Client: The target is single-stranded DNA-binding protein from Pseudomonadota.

Target sequence: MGLNKFLFTGNLTRDAEIASTTGDRARALIRLAVNDVWTDEQGQRHERANFFNITVWGSDAENAAKYLGKGSLIFVEGRLASTEWEKDGEKRYGTDLVATQIQYVDTKKPGSDNA

Starting minibinder: GSEEEEAGARQVRSIIREVLRRARKRRSRRDIRRMRRATFALIPMFARAGLLDPSSVRELRRLVRRLFRSL

A model of the two together, with the target as the first chain:
């Protein structure tokens, strides 16, 4: 039995997007900035942004695309999924971050940042 | 607590402060209630991940309640 969980808090770097699929369930992509903040041994404060692409499925995907624009603050729980595909006869490997629960903390409308 | 639980509690306090900073700007009561609800939900998320001990859960819930009441 394994444990497979991520927990992020962060801001969307762009509007959430419905991704085209040929099948089935709606799928949305969230690009999230997650800041690491720490203080070094000399007392100096540091900050580094990490950027993650998070996949959302189903009605959660539709809601995310409807309500989560650039700058929205969310808390997200999810799972990591290994992925595998072939390109030019070679196997390629990746990792998807799949949201399972999202808290919409401070939402900004998609498209509102057209200045 | 463990070192992870101490770091977890520090991290939750940091996030609470960030949410409150946003809440102090011009916000509707509906927005503030949503922010409060989401902030309360963060605590069990961290606890399920093993990042908070039970006393920290209680302290953080009380802190969220107190700080959002002052808005």
């Amino acid at each position: 039995m394994g444990l497979n969980k991520f927990l992020f808090t962060g801001n969307l770097t762009r509007d959430a997007e419905i991704a085209s699929t040929t099948g089935d369930r709606a799928r949305a992509l969230i690009r999230l900035a997650v800041n690491d903040v720490w203080t070094d041994e000399q007392g100096q404060r540091h900050e580094r942004a990490n950027f993650f692409n998070i996949t959302v499925w189903g009605s959660d995907a539709e809601n995310a695309a409807k309500y989560l624009g650039k700058g929205s603050l969310i808390f997200v729980e999810g799972r990591l999924a290994s992925t595998e595909w072939e390109k030019d006869g070679e196997k390629r490997y990746g990792t998807d971050l799949v949201a399972t629960q999202i808290q919409y903390v401070d939402t900004k409308k998609p498209g509102s940042d057209n200045a | 607590g463990s070192e992870e639980e101490e770091a977890g509690a520090r991290q939750v306090r940091s996030i609470i402060r960030e949410v409150l900073r946003r809440a102090r700007k011009r916000r509707s009561r509906r927005d503030i209630r949503r922010m409060r609800r989401a902030t309360f939900a963060l605590i069990p998320m961290f606890a399920r991940a093993g990042l908070l001990d039970p006393s920290s859960v209680r302290e953080l819930r009380r802190l969220v309640r107190r700080l959002f009441r002052s808005l």

Consultant: All structures and binding effects discussed here are inferred by computation, not observed.

Client: Does M35V, in the binder's helix 2, favour or disfavour binding?

Consultant: It is predicted to disfavour binding. M35 rests against target V105 and D106, and with valine the binder has no reliable placement. The shorter side chain may fail to reach that patch. The starting design remains the incumbent.

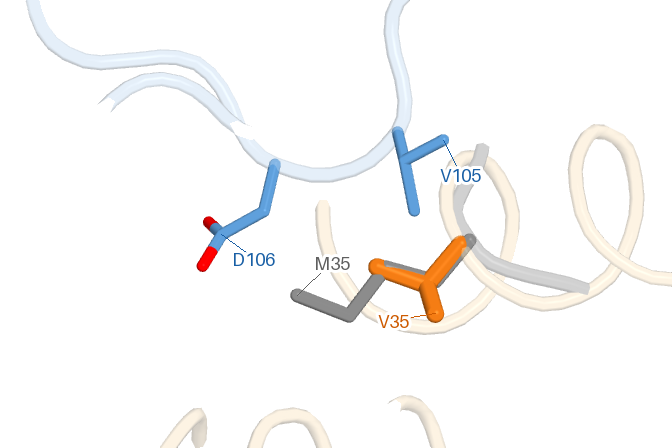
M35V beside target V105 and D106, with the old side chain gray, the new one orange and target residues blue. The close-ups each come from a single predicted structure, whose polar contacts are dashed; the text goes by what most predictions agree on, which may be fewer bonds.

Client: Is the R27G candidate worth pursuing?

Consultant: Not for binding, which is predicted to be about unchanged. This binder loop loses a salt bridge to target D106, but also a positive charge near target K108. Binder R26 takes over the bridge, which may compensate.

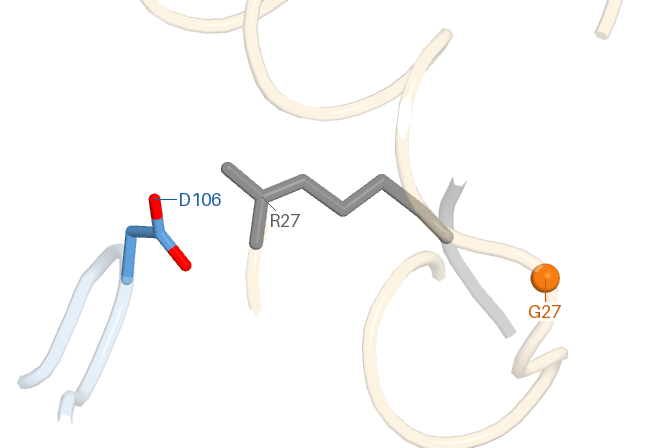
R27G with target D106.

Client: Do R27Q, R34A and A38V together improve recognition of the target?

Consultant: No, predicted recognition worsens greatly, and no convincing complex emerges. In the incumbent, R27 pairs with target D106, while on helix 2, R34 grazes target Y104, V105 and T107, and A38 sits against V105. Lost positive charge or a branched side chain at 38 could be responsible, but the effects cannot be separated.

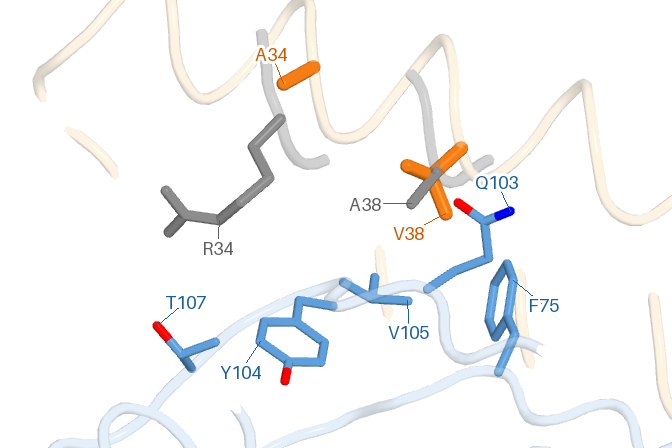
A38V and R34A with target F75, Q103, Y104, V105 and T107.

Client: How does R22N with A41G and L42V look for binding?

Consultant: Poor; modelled binding deteriorates, and the binder's position becomes uncertain. R22, on helix 1, originally lies against target L73 and forms a salt bridge with D106. On helix 2, A41 meets target Q103 and L42 meets target F75. All three side chains shrink, so lost packing or charge is plausible, with no single culprit established.

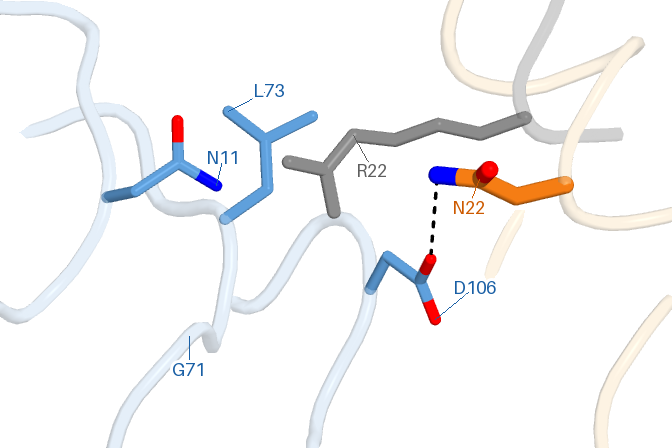
R22N with target N11, G71, L73 and D106.

Client: Comment on whether S2R favours or disfavours binding.

Consultant: It is predicted to do neither. The position lies in the binder's N-terminal loop, where neither serine nor arginine keeps contact with the target.

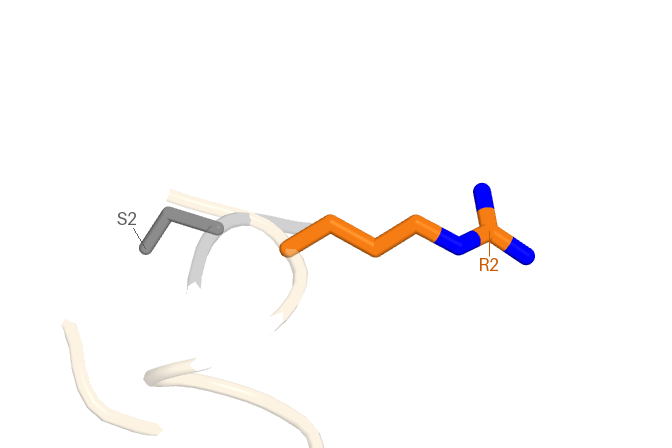
S2R, with no target residue near enough to draw.

Client: Is I15T worth pursuing?

Consultant: Not for binding; the prediction hardly moves. On helix 1, I15 touches target T9 and F75, whereas the smaller, more polar threonine keeps only F75. The T9 contact appears dispensable here.

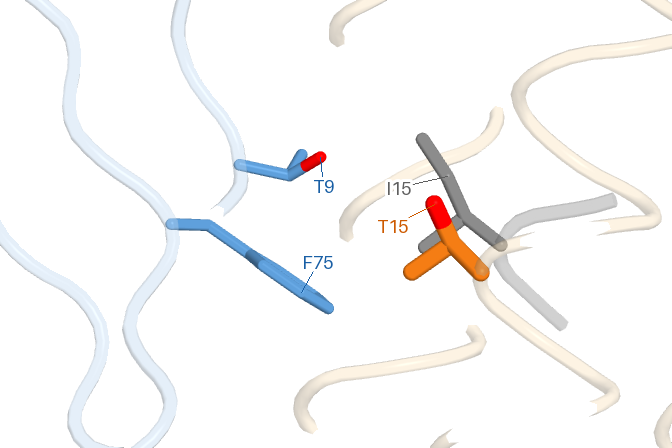
I15T with target T9 and F75.

Client: Does F46W confer improved recognition?

Consultant: No; computed recognition is essentially unaffected. F46, on helix 2, leans on target L7. Tryptophan keeps that contact and reaches target T9 too, so a larger ring touches more without evident benefit.

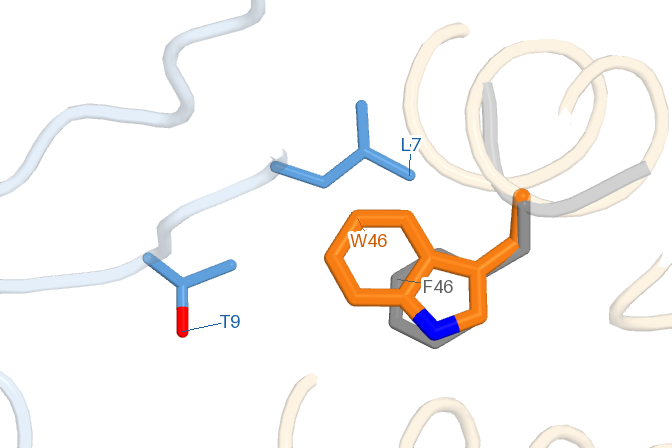
F46W with target L7 and T9.

Client: How does A38H look?

Consultant: Unremarkable, with predicted binding about unchanged. Histidine retains alanine's contact with target V105, adds packing against Q103 and Y104, and hydrogen-bonds to Q103 and the Y104 backbone. The cost of taking polar groups out of water may cancel the gain.

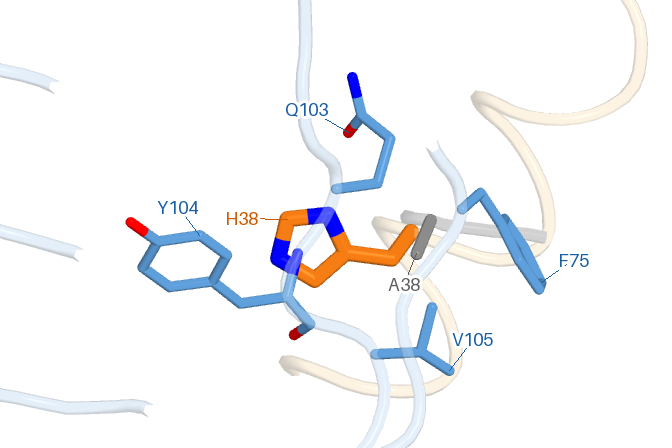
A38H with target F75, Q103, Y104 and V105.

Client: Does combining R22M, R34K and M35V favour or disfavour binding?

Consultant: It strongly disfavours predicted binding, leaving no trustworthy arrangement on the target. Methionine cannot reproduce R22's salt bridge to target D106, while lysine preserves the charge at peripheral position 34. M35V, facing target V105 and D106, is unfavourable alone; the other substitutions seem to add harm, in unknown shares.

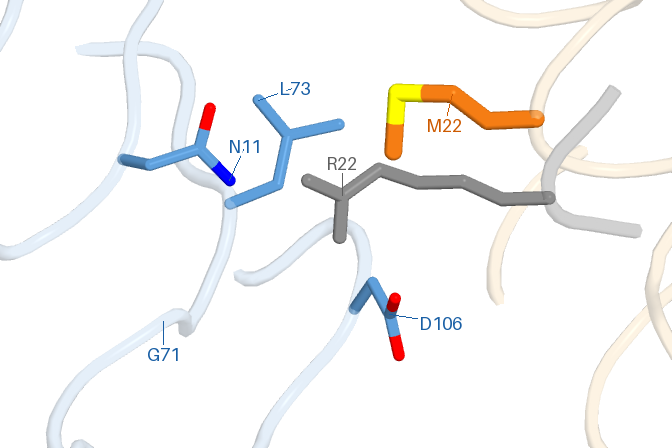
R22M with target N11, G71, L73 and D106.

Client: Is the F46V candidate worth pursuing?

Consultant: Yes, it is predicted to bind better and becomes the incumbent. Valine meets target L7 just as phenylalanine does, so the contacts do not explain the gain. A compact hydrophobic group may settle there more easily than either aromatic ring.

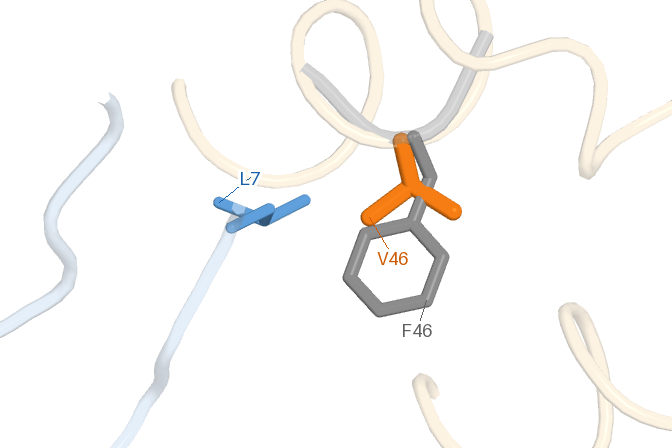
F46V with target L7.

Client: With V46 carried forward, does V19Y improve recognition?

Consultant: No; modelled recognition is much the same. On helix 1, tyrosine keeps valine's contact with target V105, reaches L73 and hydrogen-bonds to T9. Binder M45 gains target Q101 and Q103, and binder R48 hydrogen-bonds to Q101. However, binder I15 loses target F75 and M45 loses target L7, possibly offsetting those gains. The incumbent stands.

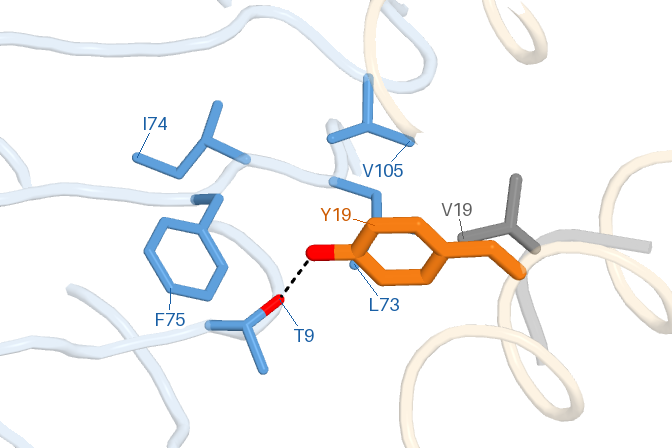
V19Y with target T9, L73, I74, F75 and V105.

Client: How does R26K look for binding?

Consultant: Unremarkable, with little change expected. The incumbent's loop residue R26 has no persistent target partner. Lysine forms a salt bridge with target D106 but also approaches target K108, so attraction and repulsion may balance.

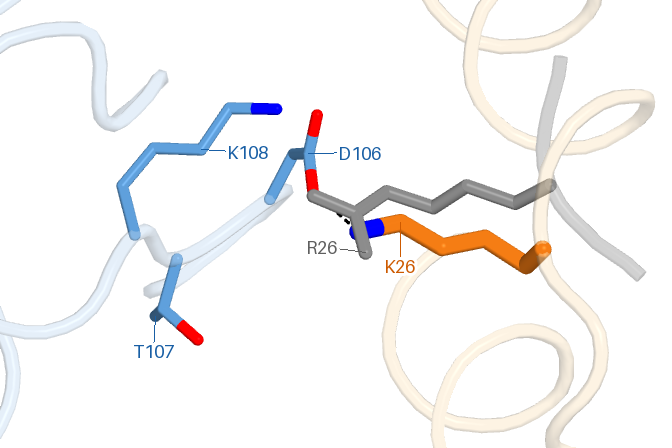
R26K with target D106, T107 and K108.

Client: Comment on whether T39Y favours or disfavours binding.

Consultant: It is predicted to disfavour binding severely. T39, on helix 2, only brushes target F75. Tyrosine presses against F75 and V105, but binder V19 loses target V105, and binder R22 and M35 lose their packing against target D106. The bulky ring probably wedges neighbouring parts of the interface apart.

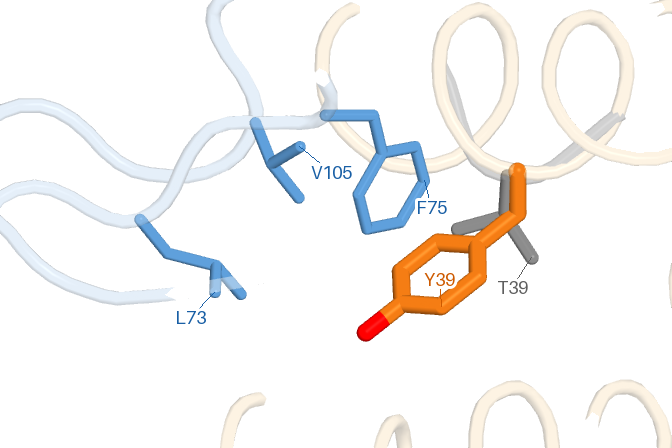
T39Y with target L73, F75 and V105.

Client: Is a candidate with R34W, A38I and A41T worth pursuing?

Consultant: No, it is predicted to bind far worse, with no dependable bound structure. The incumbent's A38 nestles against target F75 and V105, R34 skims target Y104 through T107, and A41 skims target Q103. Added bulk may crowd this face, and beta-branched residues can weaken a helix. Since histidine is tolerated at 38, shape could matter more than size there, but no substitution is isolated.

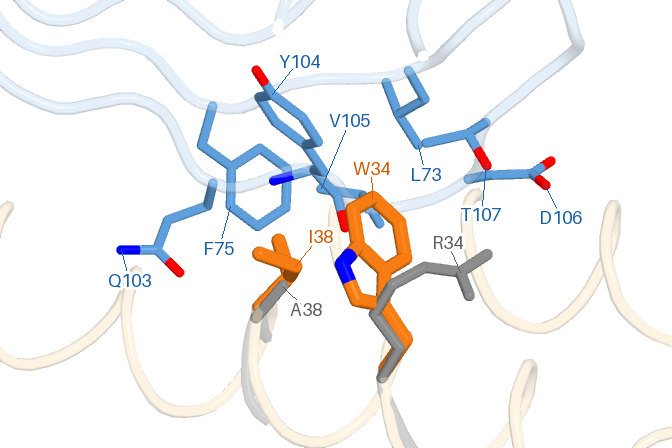
R34W and A38I laid onto the incumbent's pose, with target L73, F75 and Q103 through T107.

Client: Do V19Y, A41G and R69A together confer improved recognition?

Consultant: Yes, predicted recognition improves, and all three join V46 in the incumbent. Y19 again keeps target V105, adds L73 and hydrogen-bonds to T9. Position 41 only grazes target Q103 before and after, and position 69, on helix 3, has no lasting target contact either way. Binder M45 trades target L7 for Q101 and Q103, while target F75 gains binder V46 and loses binder I15. V19Y alone is neutral, so the credit goes to the combination.

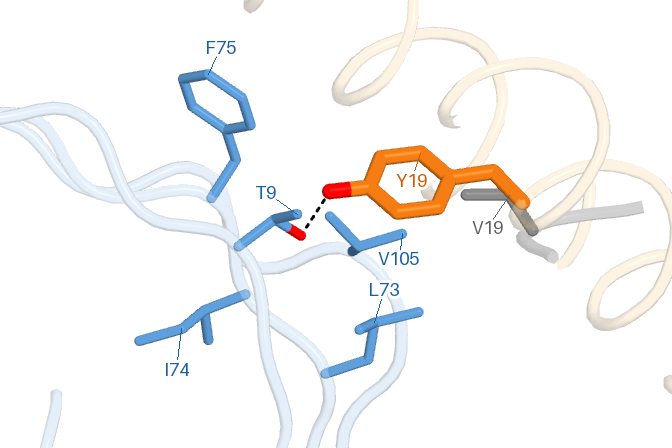
V19Y in the combined candidate, with target T9, L73, I74, F75 and V105.

Client: How does L42I look?

Consultant: Promising: computed binding improves, making this the incumbent. Isoleucine preserves leucine's contact with target F75 and adds Q103, and binder R26 no longer sits near the like charge of target K108. The two side chains are the same size, so moving the branch probably improves the fit against these strands.

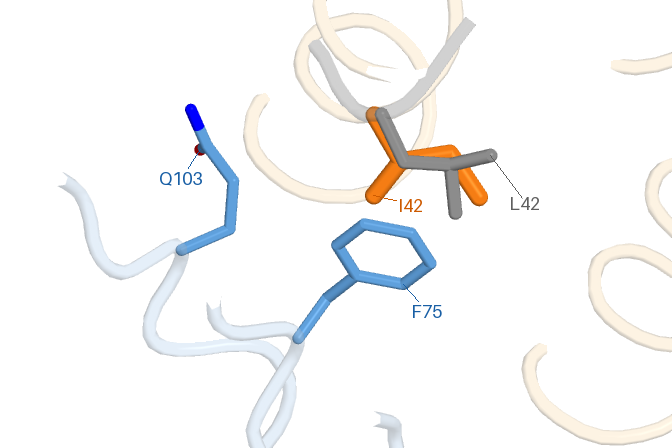
L42I with target F75 and Q103.

Client: Does L20V favour or disfavour binding?

Consultant: Neither, by prediction. Although next to Y19 on helix 1, this position has no sustained target contact as leucine or valine. The incumbent keeps L20.

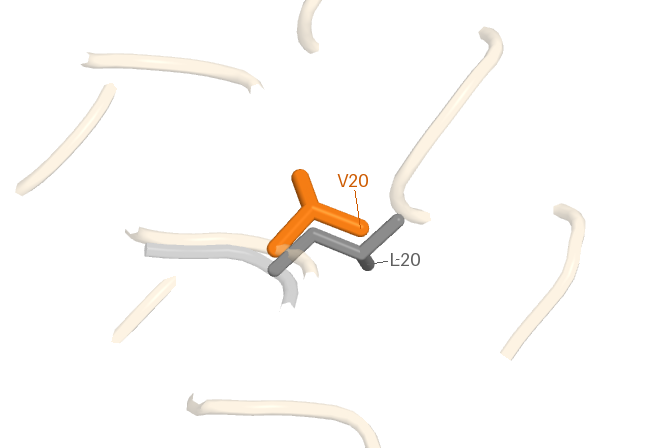
L20V, with no target residue near enough to draw.

Client: Is the candidate with G8S, T39S and D53S worth pursuing?

Consultant: No, it is expected to bind worse, so the incumbent stays. These binder positions lie in helix 1, helix 2 and a loop, respectively. None holds a target contact before or after, so contacts leave the decline unexplained. An effect on the binder's own fold is possible.

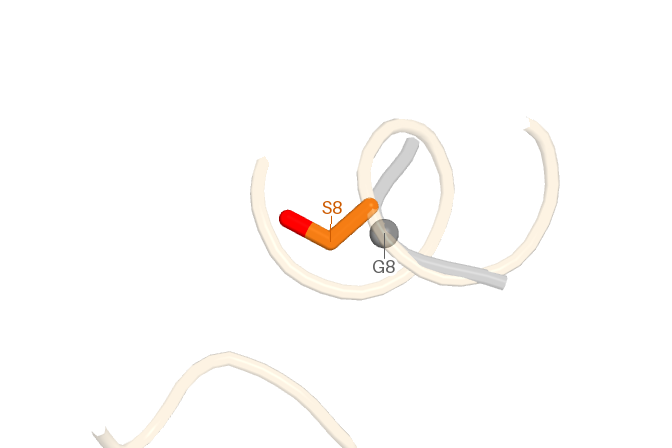
G8S, with no target residue near enough to draw.

Client: Which design is best overall?

Consultant: The one carrying V19Y, A41G, L42I, F46V and R69A. It is predicted to bind far better than the start, with a confidently modelled interface.

Final sequence: GSEEEEAGARQVRSIIREYLRRARKRRSRRDIRRMRRATFGIIPMVARAGLLDPSSVRELRRLVRRLFASL

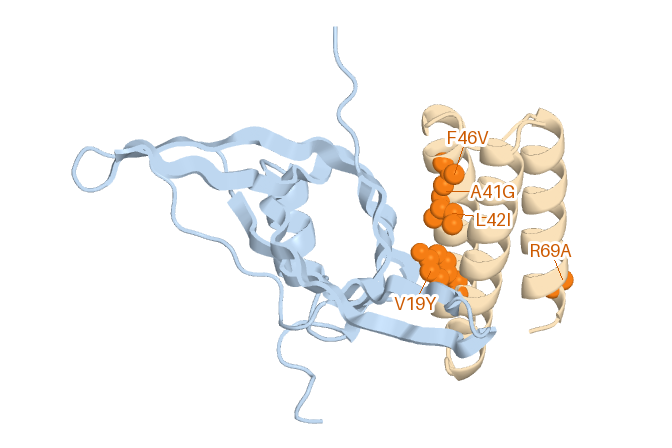
The whole final complex, with the target pale blue, the binder pale orange and side chains that differ from the start as orange spheres.

Client: What does this target want from a binder?

Consultant: The predictions favour closely fitted hydrophobic side chains across the target's strands. Binder I42, M45 and V46 gather on target F75, with isoleucine preferred to leucine at 42 and valine to phenylalanine at 46. Binder Y19, M35 and A38 cover target V105. Position 35 favours long, flexible methionine over valine, while alanine suffices at 38. Y19 also reaches target L73 and hydrogen-bonds to T9, though improvement appears only alongside A41G and R69A. Binder I15 touches T9 too, but tolerates threonine in the starting design.

Around that patch, the favoured design pairs positive side chains with target acids. Binder R22 and R26 form salt bridges with target D106, and binder R48 with target E77. R22 also hydrogen-bonds to the backbone of target G71, and R48 to target Q101. Nearby target K5 and K108 may limit the value of more positive charge.

The predictions argue against tyrosine at 39 and valine at 35. They also suggest caution about replacing R22 or putting beta-branched residues at 38, although that evidence comes only from combined substitutions. Extra contacts alone are no guarantee of better predicted binding, especially when a larger side chain displaces its neighbours' packing.